Client: The site I am asking about features a tryptophan on a helix of RsfS, the bacterial ribosomal silencing factor. My binder is an antibody Fv.

Target sequence: MDSKEKALKTAEFLHDKKAQDIKILELKELTIITDYFVICSAESTTQVKALAEYLQETMQQEGYKLYGIEGFSHAHWVLMDYGDVIVHIFLEETRRYYDLERLWLDAPRIQIEKITSDKSRAVYR

Starting design: VH: EVQLVESGGGLVQPGGSLRLSCAASGFDIEHYFIHWVRQAPGKGLEWVAYIRLARGTTDYADSVKGRFTISADTSKNTAYLQMNSLRAEDTAVYYCSRYRITEGGTLVGDYWGQGTLVTVSS VL: DIQMTQSPSSLSASVGDRVTITCRASQAIRFLLAWYQQKPGKAPKLLIYAASSLQSGVPSRFSGSGSGTDFTLTISSLQPEDFATYYCQSLAKGLTFGQGTKVEIK

Consultant: All structures and binding effects here are computed predictions, not experimental findings. Numbering is sequential along each chain. Antibody residues are marked heavy or light; the rest are the target's.

Client: Does changing heavy histidine 31 to aspartate lose affinity?

Consultant: No, predicted affinity is preserved. In CDR-H1, heavy His31 rests against Tyr67 and hydrogen-bonds to its backbone. Aspartate only grazes it, suggesting that contact is dispensable. The starting design stays.

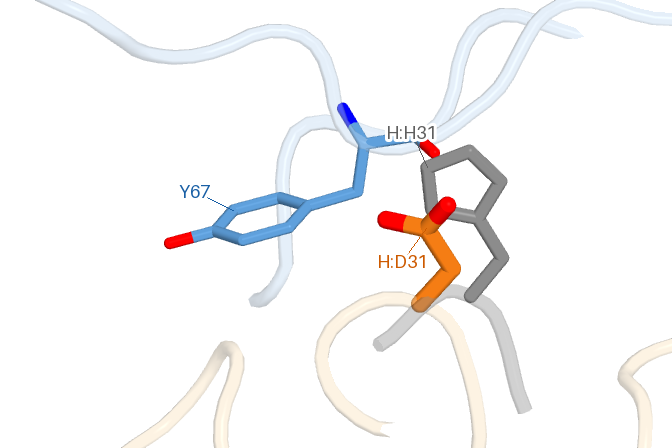
Heavy histidine 31 to aspartate beside Tyr67, with the old side chain gray, the new orange and target residues blue. Throughout, dashed lines are the polar contacts of just the one model drawn; some don't hold up in repeat predictions, and the text doesn't count them.

Client: Where does heavy arginine 52 to proline, with light leucine 32 to alanine, land?

Consultant: Far below the start, as predicted. Originally, heavy Arg52 forms a salt bridge with Asp81 and light Leu32 meets Trp104. The variant has no reliable pose, and neither substitution can be blamed individually.

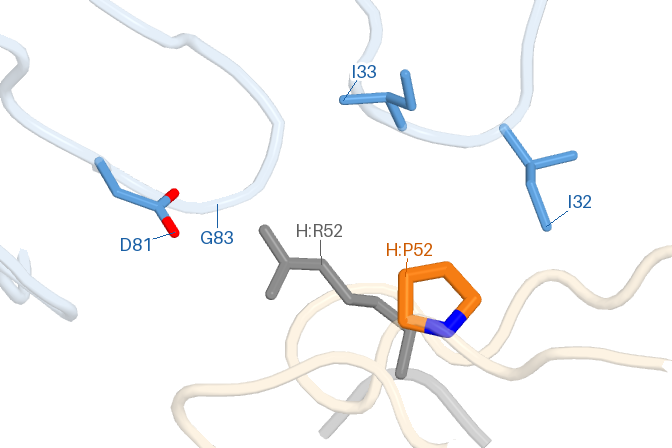
Heavy arginine 52 to proline near Asp81 and Gly83.

Client: How does heavy arginine 55 to histidine, with heavy glutamate 103 to tryptophan, rank?

Consultant: Level with the start in the prediction, so neither is kept. Heavy His55 trades the arginine's salt bridge with Asp35 for a hydrogen bond and loses its bond to the Ile32 backbone. Heavy Trp103 touches Trp77, as the glutamate does.

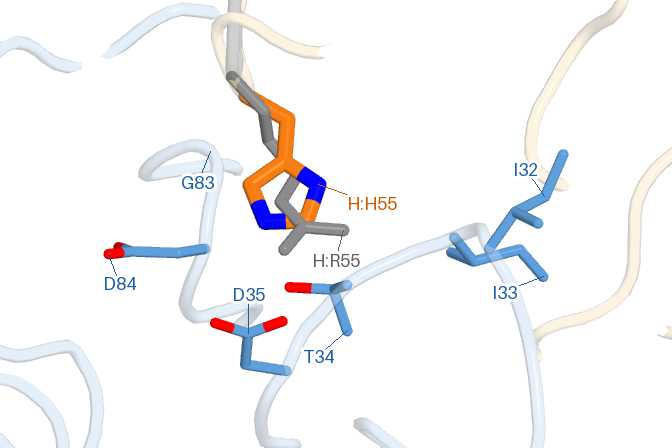
Heavy arginine 55 to histidine near Ile32, Thr34 and Asp35.

Client: Evaluate heavy threonine 106 to serine with light lysine 93 to leucine: better, worse or equivalent?

Consultant: A better predicted binder, and both carry forward. Either residue at heavy 106 only brushes Ile33. In CDR-L3, the lysine has no stable contact, whereas light Leu93 settles against Leu30 and Thr31. Added nonpolar contact is a plausible explanation, though this trial cannot separate the substitutions.

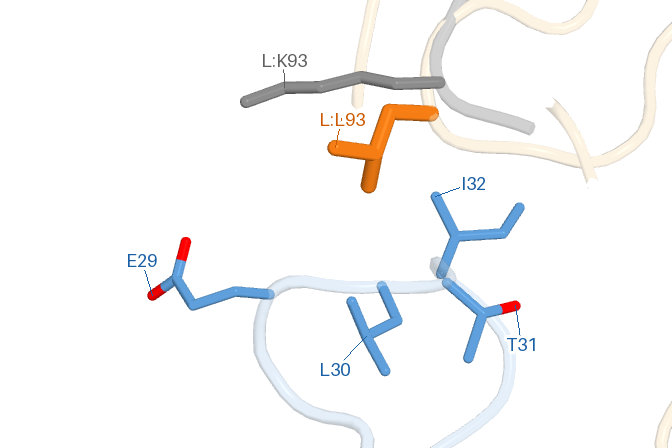
Light lysine 93 to leucine beside Leu30 and Thr31.

Client: Is light leucine 32 to tyrosine harmful or helpful?

Consultant: Roughly neutral by prediction, and not kept. The tyrosine retains contact with Trp104, hydrogen-bonds to it and reaches Ile33. However, the pose shifts and heavy-chain contacts with Ile32, Gly83 and Trp77 disappear, perhaps offsetting the gains.

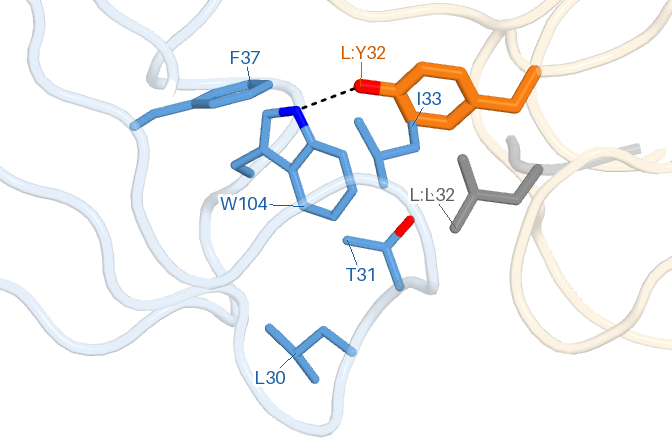
Light leucine 32 to tyrosine near Ile33 and Trp104.

Client: Should we expect improvement from light arginine 30 to methionine?

Consultant: No, expect a decline. Methionine preserves the arginine's contacts with Leu30 and Trp104 but cannot form its salt bridge with Asp106. The positive charge appears to matter at this CDR-L1 position.

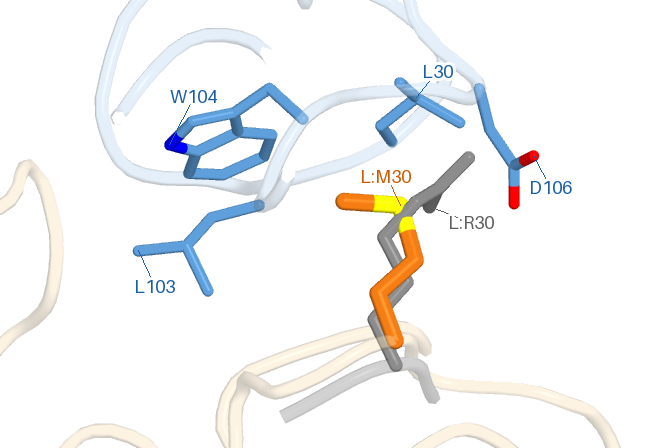
Light arginine 30 to methionine near Leu30, Trp104 and Asp106.

Client: Does changing both heavy phenylalanine 33 and light phenylalanine 31 to tyrosine cost affinity?

Consultant: No, predicted affinity holds, and the phenylalanines stay. The heavy-chain ring originally lies against Ile32 and Ile33, the light-chain ring against Leu103 and Trp104. The tyrosines add hydrogen bonds to the isoleucine backbones and Trp104, respectively. Meanwhile CDR-H3 loses its Trp77 contact and its bond to Trp104, which may cancel the benefit.

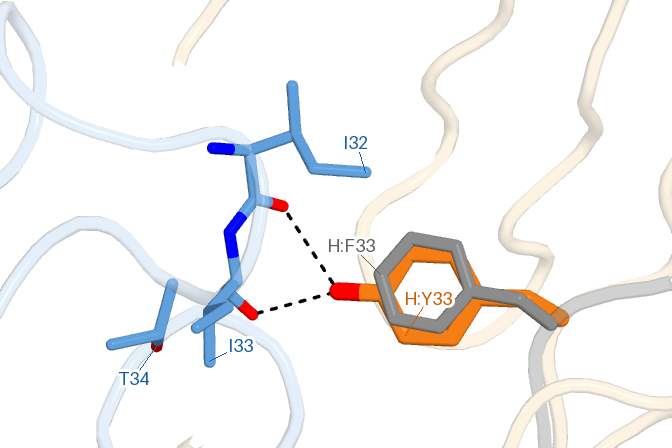
Heavy phenylalanine 33 to tyrosine beside Ile32 and Ile33.

Client: Where does heavy glycine 104 to isoleucine land?

Consultant: Above the best design so far in the prediction, so it carries forward. It retains the glycine's backbone hydrogen bond to Trp104 and adds a side chain against Tyr98 and Leu103, probably covering exposed hydrophobic surface. Heavy His31 also exchanges its Tyr67 backbone bond for one to Glu70.

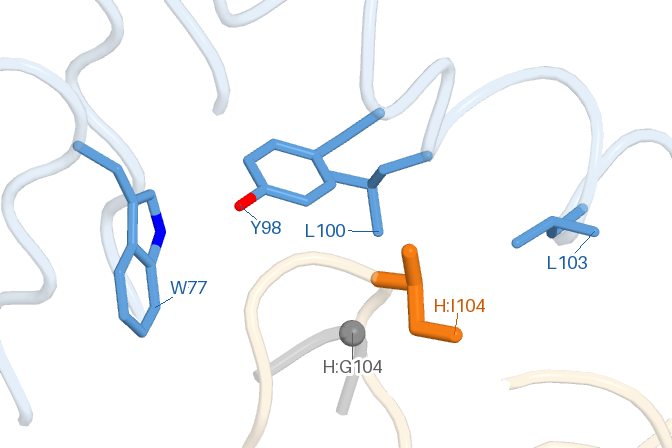
Heavy glycine 104 to isoleucine near Tyr98 and Leu103.

Client: How does the neighbouring substitution, heavy glycine 105 to isoleucine, rank?

Consultant: Far below the best design so far, by prediction. The glycine skims Ile33, Phe37, Leu100 and Trp104. Isoleucine presses against Ile33, Phe37 and His88, while heavy His31 loses Glu70. Despite the added contact, the space may be too tight, or the loop may need glycine's flexibility.

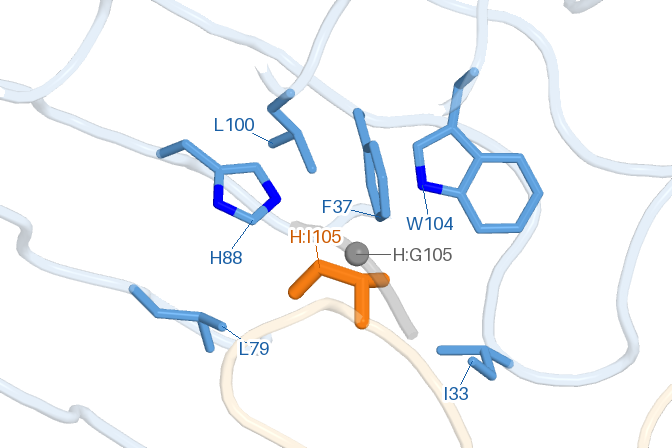
Heavy glycine 105 to isoleucine among Ile33, Phe37 and His88.

Client: Is heavy glutamate 103 to leucine better, worse or equivalent?

Consultant: A worse predicted binder. The glutamate now touches Trp77 and Tyr98; leucine keeps Trp77 but swaps Tyr98 for Leu79, and heavy His31 again loses Glu70. Since tryptophan is tolerated in the earlier pair, charge alone is an unconvincing explanation.

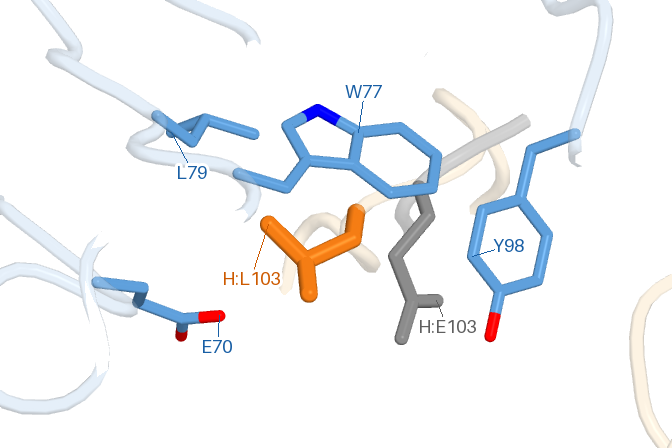
Heavy glutamate 103 to leucine near Trp77, Leu79 and Tyr98.

Client: Is heavy leucine 53 to serine, with heavy isoleucine 101 to phenylalanine, harmful or helpful?

Consultant: Predicted to be very harmful, leaving no dependable pose. Heavy Leu53 hardly reaches Tyr67, while heavy Ile101 nestles among Ile33, Leu79 and Ile86. A rigid ring could overcrowd that hydrophobic patch, but the serine may contribute too.

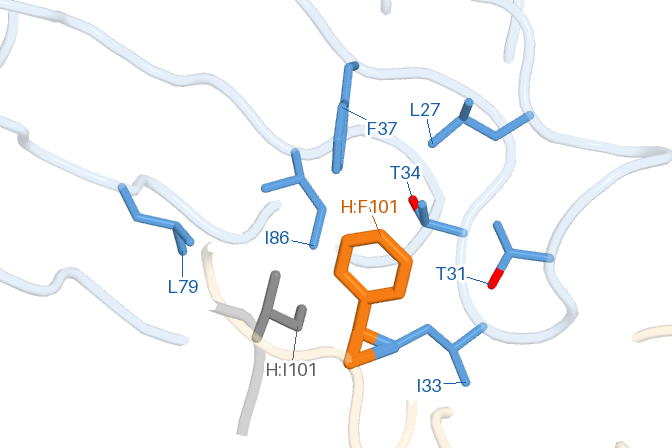
Heavy isoleucine 101 to phenylalanine among Ile33, Leu79 and Ile86.

Client: Would heavy arginine 52 to asparagine improve the binder?

Consultant: No, expect a steep decline. The salt bridge with Asp81 vanishes, and the shorter, neutral asparagine finds no lasting partner. Heavy His31 also loses its bonds to Glu70 and Asp81. This single substitution suggests that CDR-H2 needs arginine's reach and charge here.

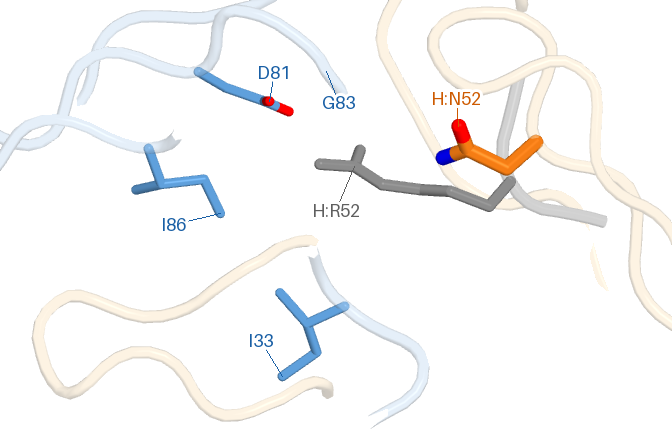
Heavy arginine 52 to asparagine near Asp81.

Client: Does heavy arginine 100 to proline, with heavy isoleucine 101 to valine, lose affinity?

Consultant: Yes, predicted affinity falls. Proline gives up the arginine's faint contact with Trp77, and the smaller valine retains Ile33 and Ile86 but misses Leu79. Heavy Glu103 and heavy Ile104 both leave Tyr98. A looser fit, a reshaped loop or both could be responsible.

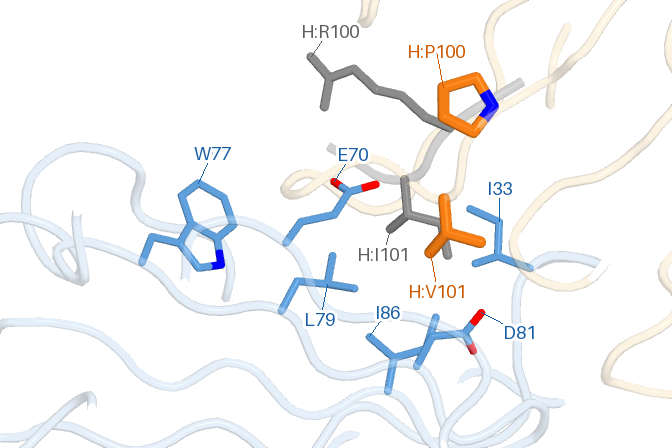
Heavy arginine 100 to proline and heavy isoleucine 101 to valine near Trp77, Leu79 and Ile86.

Client: Where does heavy isoleucine 104 to tyrosine land?

Consultant: Below the best design so far, as modelled. Both residues meet Tyr98 and Leu103 and make the backbone bond to Trp104, so local contacts do not explain it. Farther away, heavy His31 loses Glu70 and Asp81.

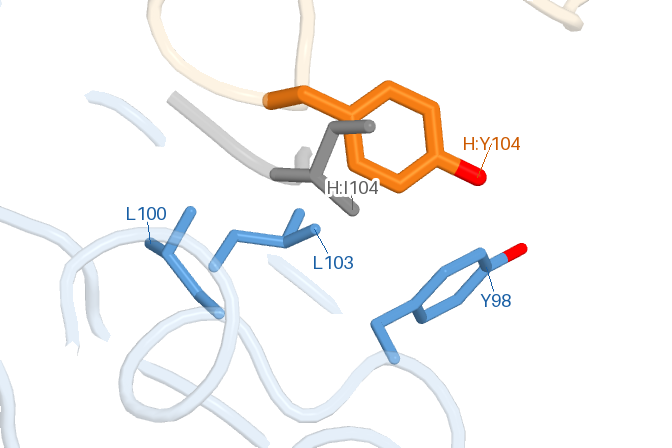
Heavy isoleucine 104 to tyrosine near Tyr98 and Leu103.

Client: How does heavy glycine 105 to isoleucine rank when paired with heavy leucine 107 to tryptophan?

Consultant: Far below the best design so far in predicted binding. Heavy Trp107 meets Ile32 and Ile33 just as the leucine does, and heavy Ile105 only grazes Ile33 and Trp104. That isoleucine fares badly alone, so the tryptophan's own effect is unclear.

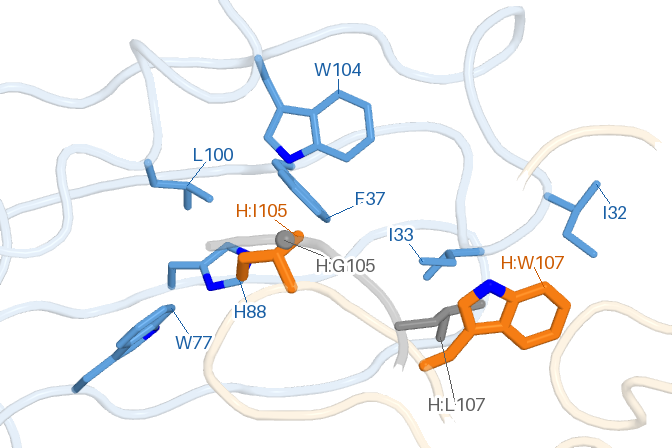
Heavy glycine 105 to isoleucine and heavy leucine 107 to tryptophan near Ile32, Ile33 and Trp104.

Client: Evaluate light arginine 30 to glycine with light leucine 93 back to lysine.

Consultant: A much worse predicted binder. Glycine removes the Asp106 salt bridge, and lysine replaces the leucine's contact with Thr31 with glancing ones along Glu29, Leu30 and Thr31. Both losses fit earlier trials, but their shares are unknown.

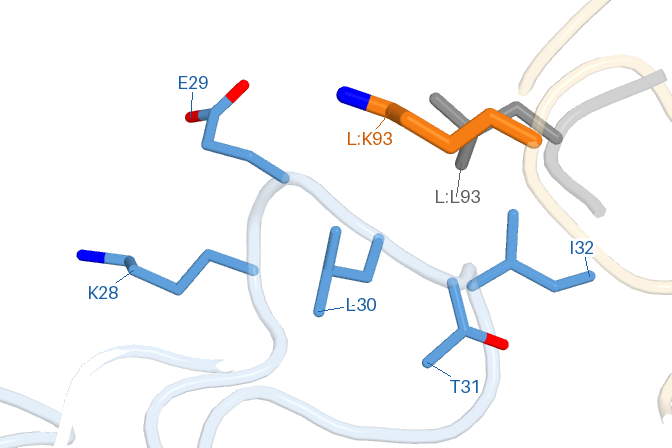
Light leucine 93 to lysine near Glu29, Leu30 and Thr31.

Client: Which design is best overall?

Consultant: The one carrying heavy glycine 104 to isoleucine, heavy threonine 106 to serine and light lysine 93 to leucine. It is predicted to bind far better than the start, with moderate confidence in the modelled interface.

Final design: VH: EVQLVESGGGLVQPGGSLRLSCAASGFDIEHYFIHWVRQAPGKGLEWVAYIRLARGTTDYADSVKGRFTISADTSKNTAYLQMNSLRAEDTAVYYCSRYRITEIGSLVGDYWGQGTLVTVSS VL: DIQMTQSPSSLSASVGDRVTITCRASQAIRFLLAWYQQKPGKAPKLLIYAASSLQSGVPSRFSGSGSGTDFTLTISSLQPEDFATYYCQSLALGLTFGQGTKVEIK

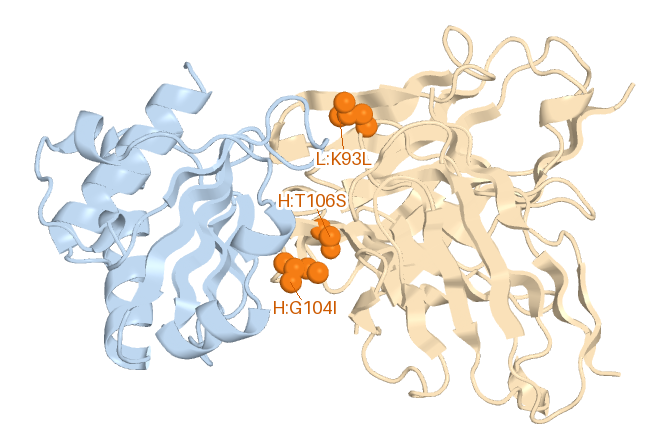
The final complex, with the target pale blue, the binder pale orange and side chains that differ from the start as orange spheres.

Client: What does this target want from a binder?

Consultant: The predictions favor hydrophobic coverage flanked by salt bridges. Keep heavy Arg52 opposite Asp81 and light Arg30 opposite Asp106. Use isoleucine at heavy 104 against Tyr98 and Leu103. With less certainty, because they change only in pairs, keep heavy Ile101 against Ile33, Leu79 and Ile86, and light Leu93 beside Thr31. Aromatic or aliphatic side chains at heavy 33 and 107 cover Ile32 and Ile33, while those at light 31 and 32 cover Trp104.

The predictions argue against removing either arginine's charge, replacing heavy Gly105 with isoleucine, or placing leucine at heavy 103 or tyrosine at heavy 104. Extra tyrosine hydrogen bonds bring no computed gain, so judge each new contact alongside what the rest of the interface gives up.